Tuning a minibinder against a Geothrix protein

The target was the extracellular endo-alpha-(1->5)-L-arabinanase C-terminal domain-containing protein from Geothrix, or possibly one domain of it.

Target sequence: MLKTYRPFVMIACVLASAPCLLADDAATATGLVGTWEGKWEFADLSGKLVVKIASASGDTLKGESTWYGTAVGDFQDTFTKAKVKGREVKFPEPTMDFEVTLSEDGSTMVGTWTSPVATGKVTLARKK

Starting binder sequence: MSKKLRRSYQPIYAIMLASKQKNGGKSSPAIREAAEKMIKQLYEENDDESRKFAKIIKREFLN

The two are predicted to dock like this:
């Protein structure tokens, strides 16, 4: 006669300190300053994307993006309130949103761009 | 049409035109889907400018 016992696993509640993430966010933002190059993708099209992060203030970033390979030439926009939270970076709301994740080694950002009618991929790598 | 929507449409419209030109004047399925979403959103704005632009998008990409 076979008896089966189910061990009860004690769930250890580990409370992570939320305040430490804010200090890390400012350091992360400062480290993002510089030029990032890569591509935007939409459907069967892609083009060069350049994001110049000019400055950081706390967790907030300012800079500009340039999209290459459009029918009307290059498109440039600016952002003044891009935000860092952990390894997530979100770029400005007024025209087009980027939501990217910074790699653990800090060399790439990968994610999406979103407009009201379309979404696509963004891949960026740090340029020297 | 809201200023946010107008500004966000500019780069997307340019990309859709480029895709159509690259595809021999024909809209790919992805471009047709984006055009249909634009038209829906433009009619939801419920103003004359938006309806006018929706007709342009339909003519350009869904003909």

Every structure and binding outcome here was predicted, not measured.

The first trial was P11E+I15V+K37A, and its predicted effect on binding was negative. In the binder's first helix, P11 had rested against target F75 and M96, and I15 against target W40, F42 and W67. K37, in the second helix, had touched target V117. The variant could not be placed reliably, and no single substitution could be blamed.

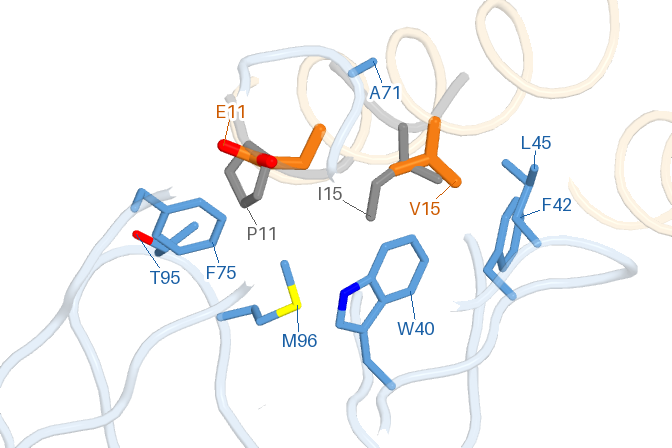
I15V and P11E near target W40, F42, F75 and M96, with old side chains gray, new ones orange and target residues blue. Dashes in these pictures mark polar contacts in a single prediction; the text counts only contacts that most of the models share.

In the model, I12A appeared to leave the binder worse at binding. I12 had nestled among target M96, W113, S115 and V117. Alanine was probably too short to fill that space, though the variant's pose was uncertain.

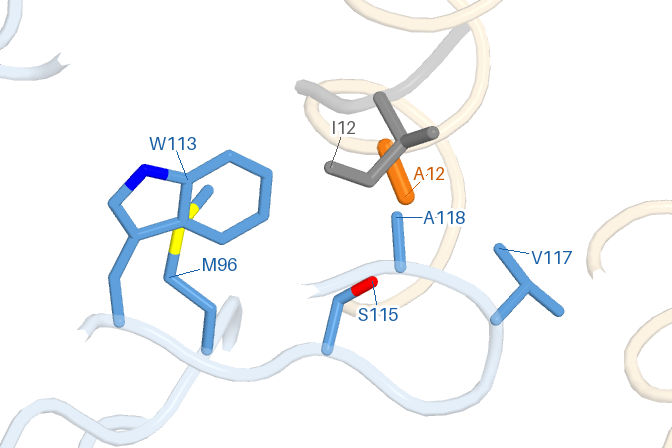
I12A beside target M96, W113, S115 and V117.

With Q10Y, the modelled complex seemed about as tightly bound as before. The glutamine had no consistent partner, and the new pose was too uncertain to show what tyrosine did. The starting design remained the parent sequence.

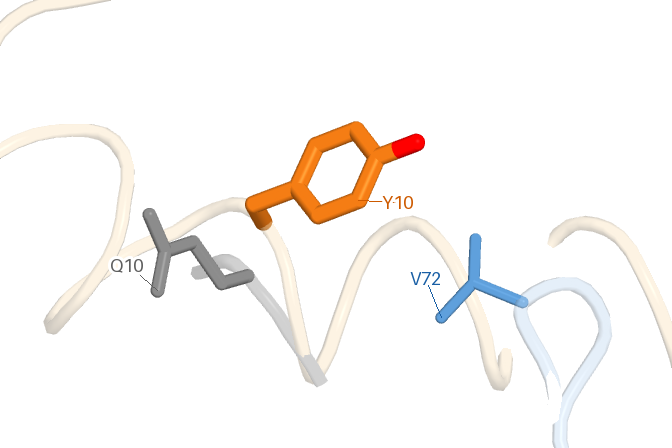
Q10Y near target V72.

The K4D+S19D+Q41I variant was predicted to bind worse. K4 had grazed target P94, S19 had touched target L45, and Q41 had hydrogen-bonded to the backbone of target P116. An isoleucine side chain cannot make that bond, but with three substitutions and no dependable pose, the cause stayed open.

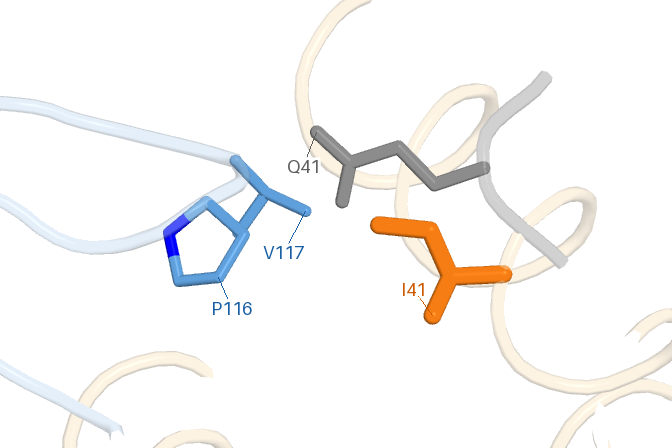
Q41I beside target P116 and V117.

The computed effect of I15V+S19Y was negative. Valine shortened the side chain facing target W40, F42 and W67, while tyrosine added bulk where serine had met target L45. Either could have spoiled the fit, and no clear pose emerged.

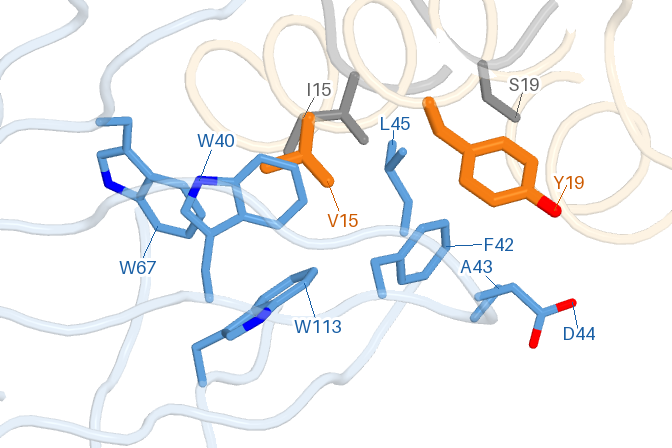
I15V+S19Y among target W40, F42, L45 and W67.

S19E+Q21R appeared to weaken binding in the model. Q21 had only brushed target A71. A charge at binder position 19, next to the target's nonpolar L45, may have been costly, but the new contacts could not be established.

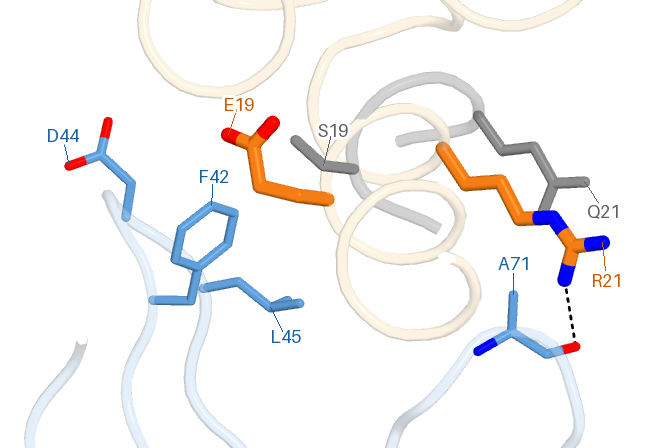
S19E+Q21R near target D44, L45 and A71.

With K37F, the predicted complex seemed far more tightly bound. Lysine had touched target V117, whereas phenylalanine covered both V117 and A118, plausibly burying more nonpolar surface. Elsewhere, binder K4 gained a hydrogen bond to the target's E93 backbone and a salt bridge with its D97, although binder S8, P11 and I12 gave up some contact. This became the parent sequence.

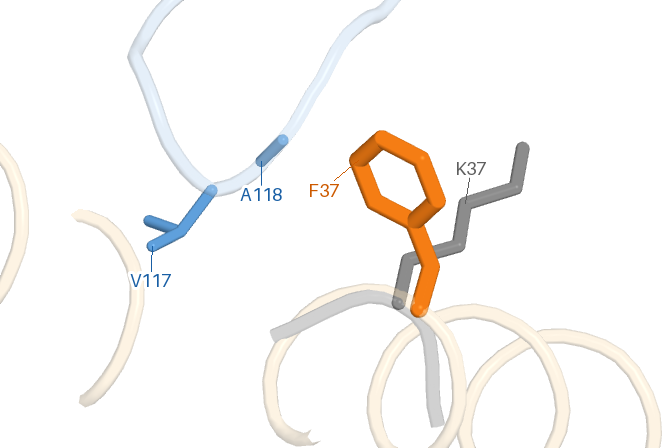
K37F beside target V117 and A118, with the old binder laid onto the new pose.

The S19H variant was expected to bind worse. Like serine, histidine hydrogen-bonded to target D44 and touched L45, and it also leaned on D44. Binder I15 lost touch with target L45 while other contacts formed, leaving no clear explanation.

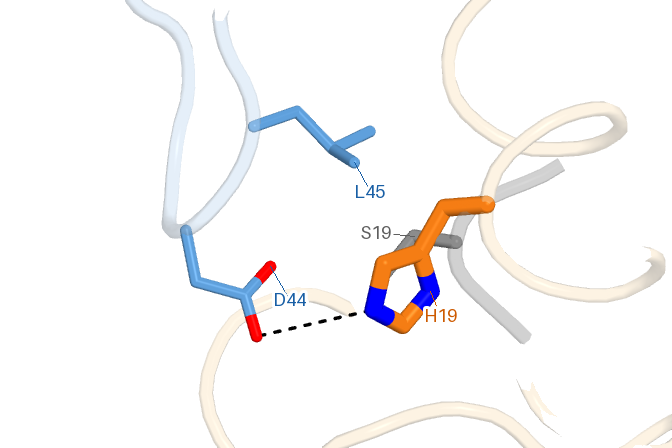
S19H beside target D44 and L45.

The predicted effect of R7Q+P11A+S28V was neutral. Binder position 7 eased away from target P94, position 11 lost its faint touch on target T95, and loop position 28 traded a hydrogen bond with target D44 for simple contact. A new hydrogen bond from binder N23 to that aspartate may have compensated. The substitutions were not kept.

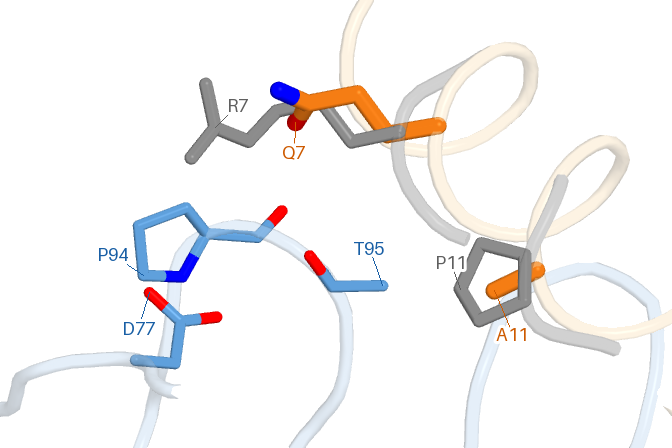
R7Q and P11A near target D77, P94 and T95.

In the model, P11H+F37K appeared to leave the binder better at binding. Proline had only skimmed target T95, but histidine hydrogen-bonded to it and lay against W67, F75 and M96, a setting suited to a polar aromatic ring. The pose shifted: binder K4 lost its polar links, while R7 gained a salt bridge with target D77 and a hydrogen bond to the Q76 backbone. Since F37K undid the earlier substitution, this new parent sequence differed from the start only by P11H, which isolated the histidine's benefit.

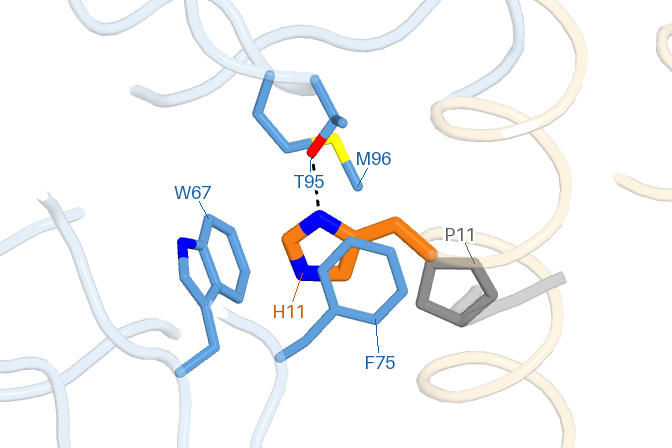
P11H among target W67, F75, T95 and M96.

With Q10Y+A14G+D48E, the computed complex seemed more tightly bound. Y10 lay against target V72 and F75, where glutamine had merely grazed F75. G14 kept a backbone hydrogen bond with target A71 but lost alanine's contact with V72, which binder Y13 now reached. Position 48, in the binder's third helix, had no consistent partner before or after. The tyrosine contacts may have helped, though no substitution was isolated here. All three entered the parent sequence.

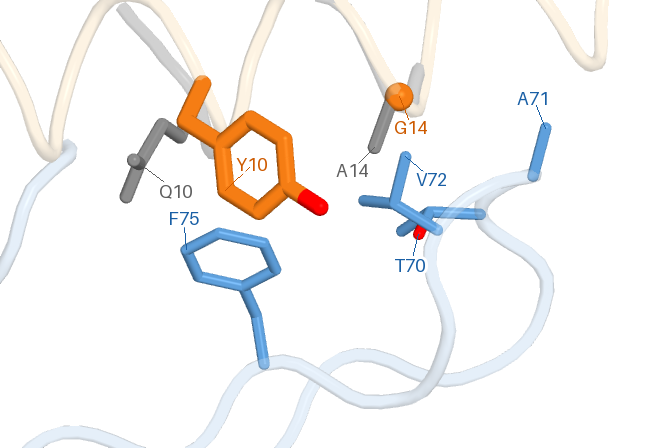
A14G and Q10Y beside target A71, V72 and F75.

The Y10L+K37F variant was predicted to bind worse. Leucine lost the tyrosine's hold on target V72 and F75, and phenylalanine touched only target V117, as lysine had. The loss at binder position 10 seemed the likelier cause, given how K37F had fared alone, but the parent sequence had changed since then.

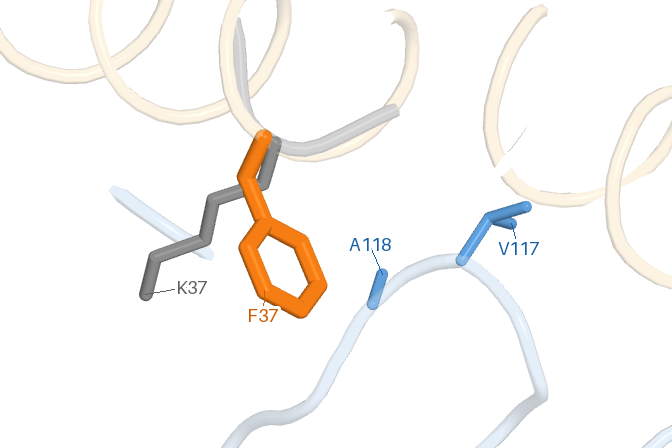
K37F near target V117 and A118, with the old binder laid onto the new pose.

The modelled effect of Q41R was negative. Glutamine had rested on target P116 and hydrogen-bonded to its backbone, whereas the longer arginine only brushed P116 and V117. Binder H11 also lost its bond to target T95. Glutamine's reach apparently suited this loop better.

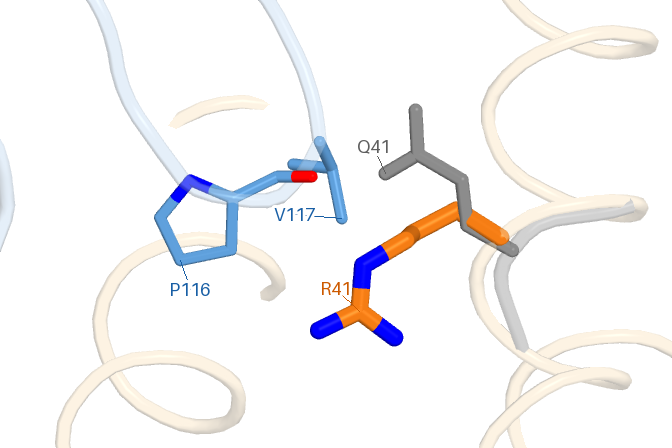
Q41R beside target P116 and V117, with the old binder laid onto the new pose.

K4R+H11W appeared to make a poorer binder in the model. Unlike lysine, R4 bonded to the target's E93 backbone and paired with its D97. W11 added contact with target W40 but lacked histidine's hydrogen bond to T95. The pose shifted, and binder R7 came away from target F75, Q76 and T95, perhaps costing more than the new contacts supplied.

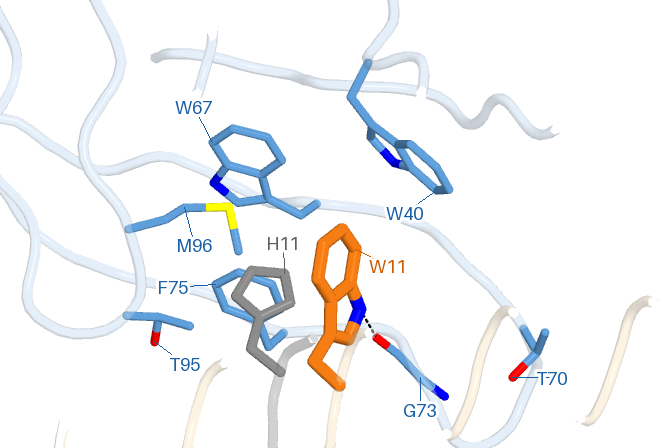
H11W among target W40, W67, F75, T95 and M96.

With A18Q, the predicted complex seemed far more loosely bound. Glutamine kept alanine's contacts with target T70 and A71 and added a hydrogen bond to the G69 backbone. However, binder R7 lost target F75 and Q76, and binder Y10 lost target V72. The larger side chain may have nudged the helix out of its seat.

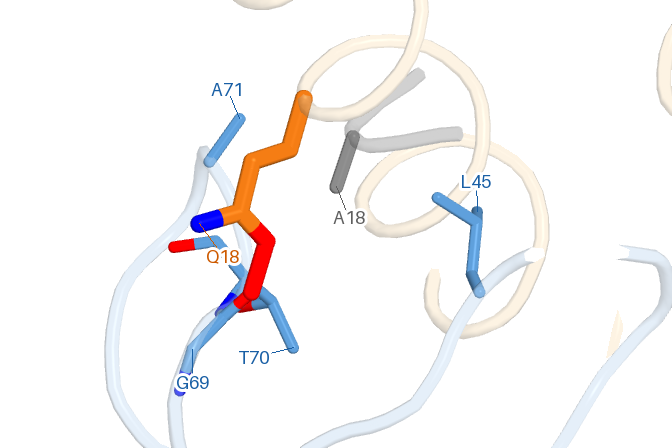
A18Q beside target G69, T70 and A71.

The S19F variant was expected to bind far worse. Serine had touched both target F42 and L45, but phenylalanine reached only L45, and binder Y10 lost target F75. The ring probably fit poorly despite its nonpolar neighbours.

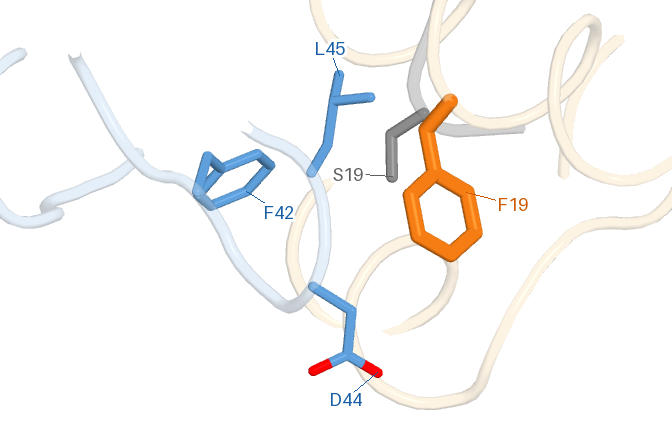
S19F near target F42, D44 and L45.

The computed effect of L17K+K37L was strongly negative. K17 still touched target A71, but brought a charge to a nonpolar contact, while L37 lost target V117. Binder R7 and Y10 shed contacts too. Either substitution could have been responsible.

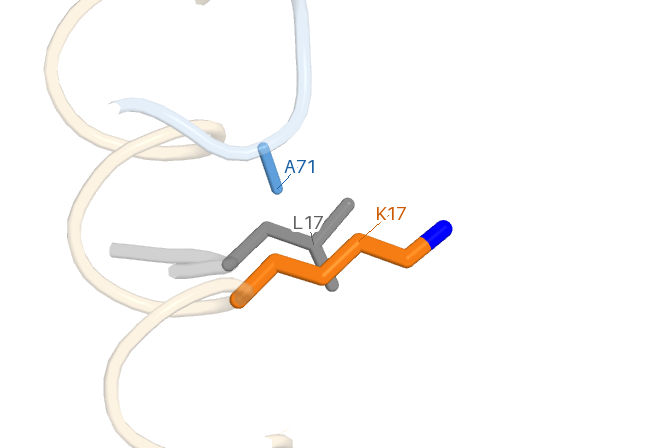
L17K beside target A71.

In the model, K4N+I31T appeared to improve binding. Asparagine settled against target P94, where lysine had lacked a steady partner, while threonine kept only a trace of isoleucine's contact with target F42. Binder Y9 reached target V117 and binder K22 bonded to the target's D44 backbone, but binder H11 lost its bond to target T95. These mixed changes singled out neither substitution, and both joined the parent sequence.

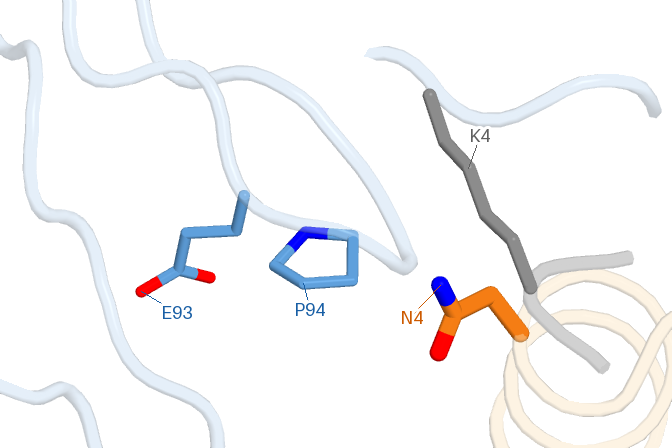
K4N beside target E93 and P94.

With S19H on this parent sequence, the modelled complex seemed about as tightly bound. Histidine kept serine's contacts with target F42 and L45 and hydrogen-bonded to D44, while binder K22 lost its own bond to that residue. The exchange may have cancelled out, and serine stayed.

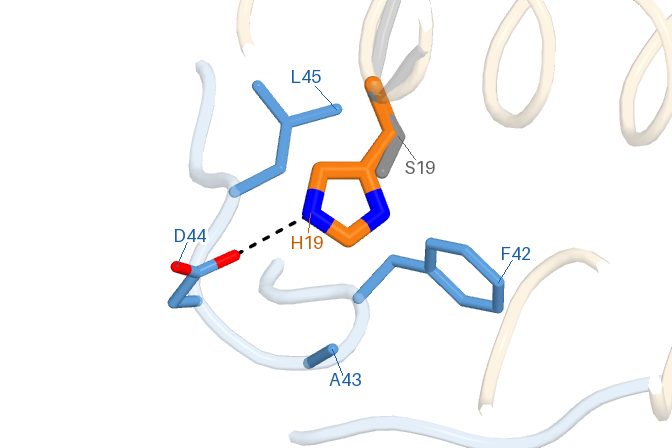
S19H near target F42, D44 and L45.

The best design carried K4N+Q10Y+P11H+A14G+I31T+D48E. It was predicted to bind far better than the start, with a confidently modelled interface.

Final binder sequence: MSKNLRRSYYHIYGIMLASKQKNGGKSSPATREAAEKMIKQLYEENDEESRKFAKIIKREFLN

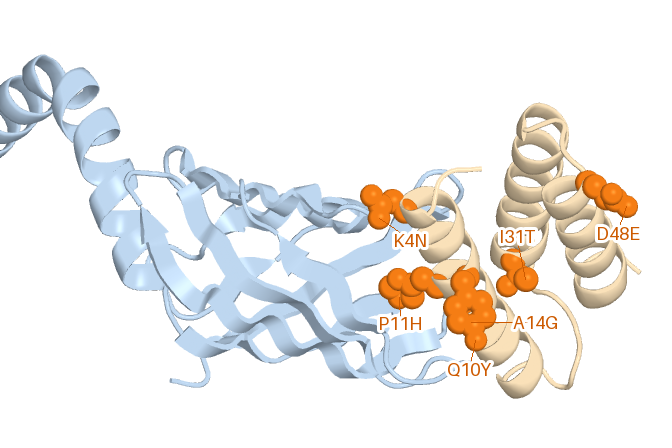
The final complex, with the target pale blue, the binder pale orange and side chains that differ from the start as orange spheres.

The predictions favored a first helix that covered the target's aromatic and nonpolar surface: histidine at binder position 11 against target W67, F75 and M96, isoleucine at 12 against target W113 and V117, and isoleucine at 15 against target W40, F42 and W67. Tyrosine at 10 and glycine at 14 suited the target's A71 and V72 loop, at least as part of a combined change. Around this core sat polar anchors, with binder R7 pairing with target D77 and binder Q41 bonding to the target's P116 backbone. At binder position 37, either lysine or phenylalanine could cover target V117.

The predictions also favored small residues at binder positions 18 and 19, where alanine and serine were never beaten and histidine at 19 was at best neutral. They argued against glutamine at 18, phenylalanine at 19, alanine at 12 and arginine at 41, and against adding a local contact at the price of loosening binder R7 or Y10.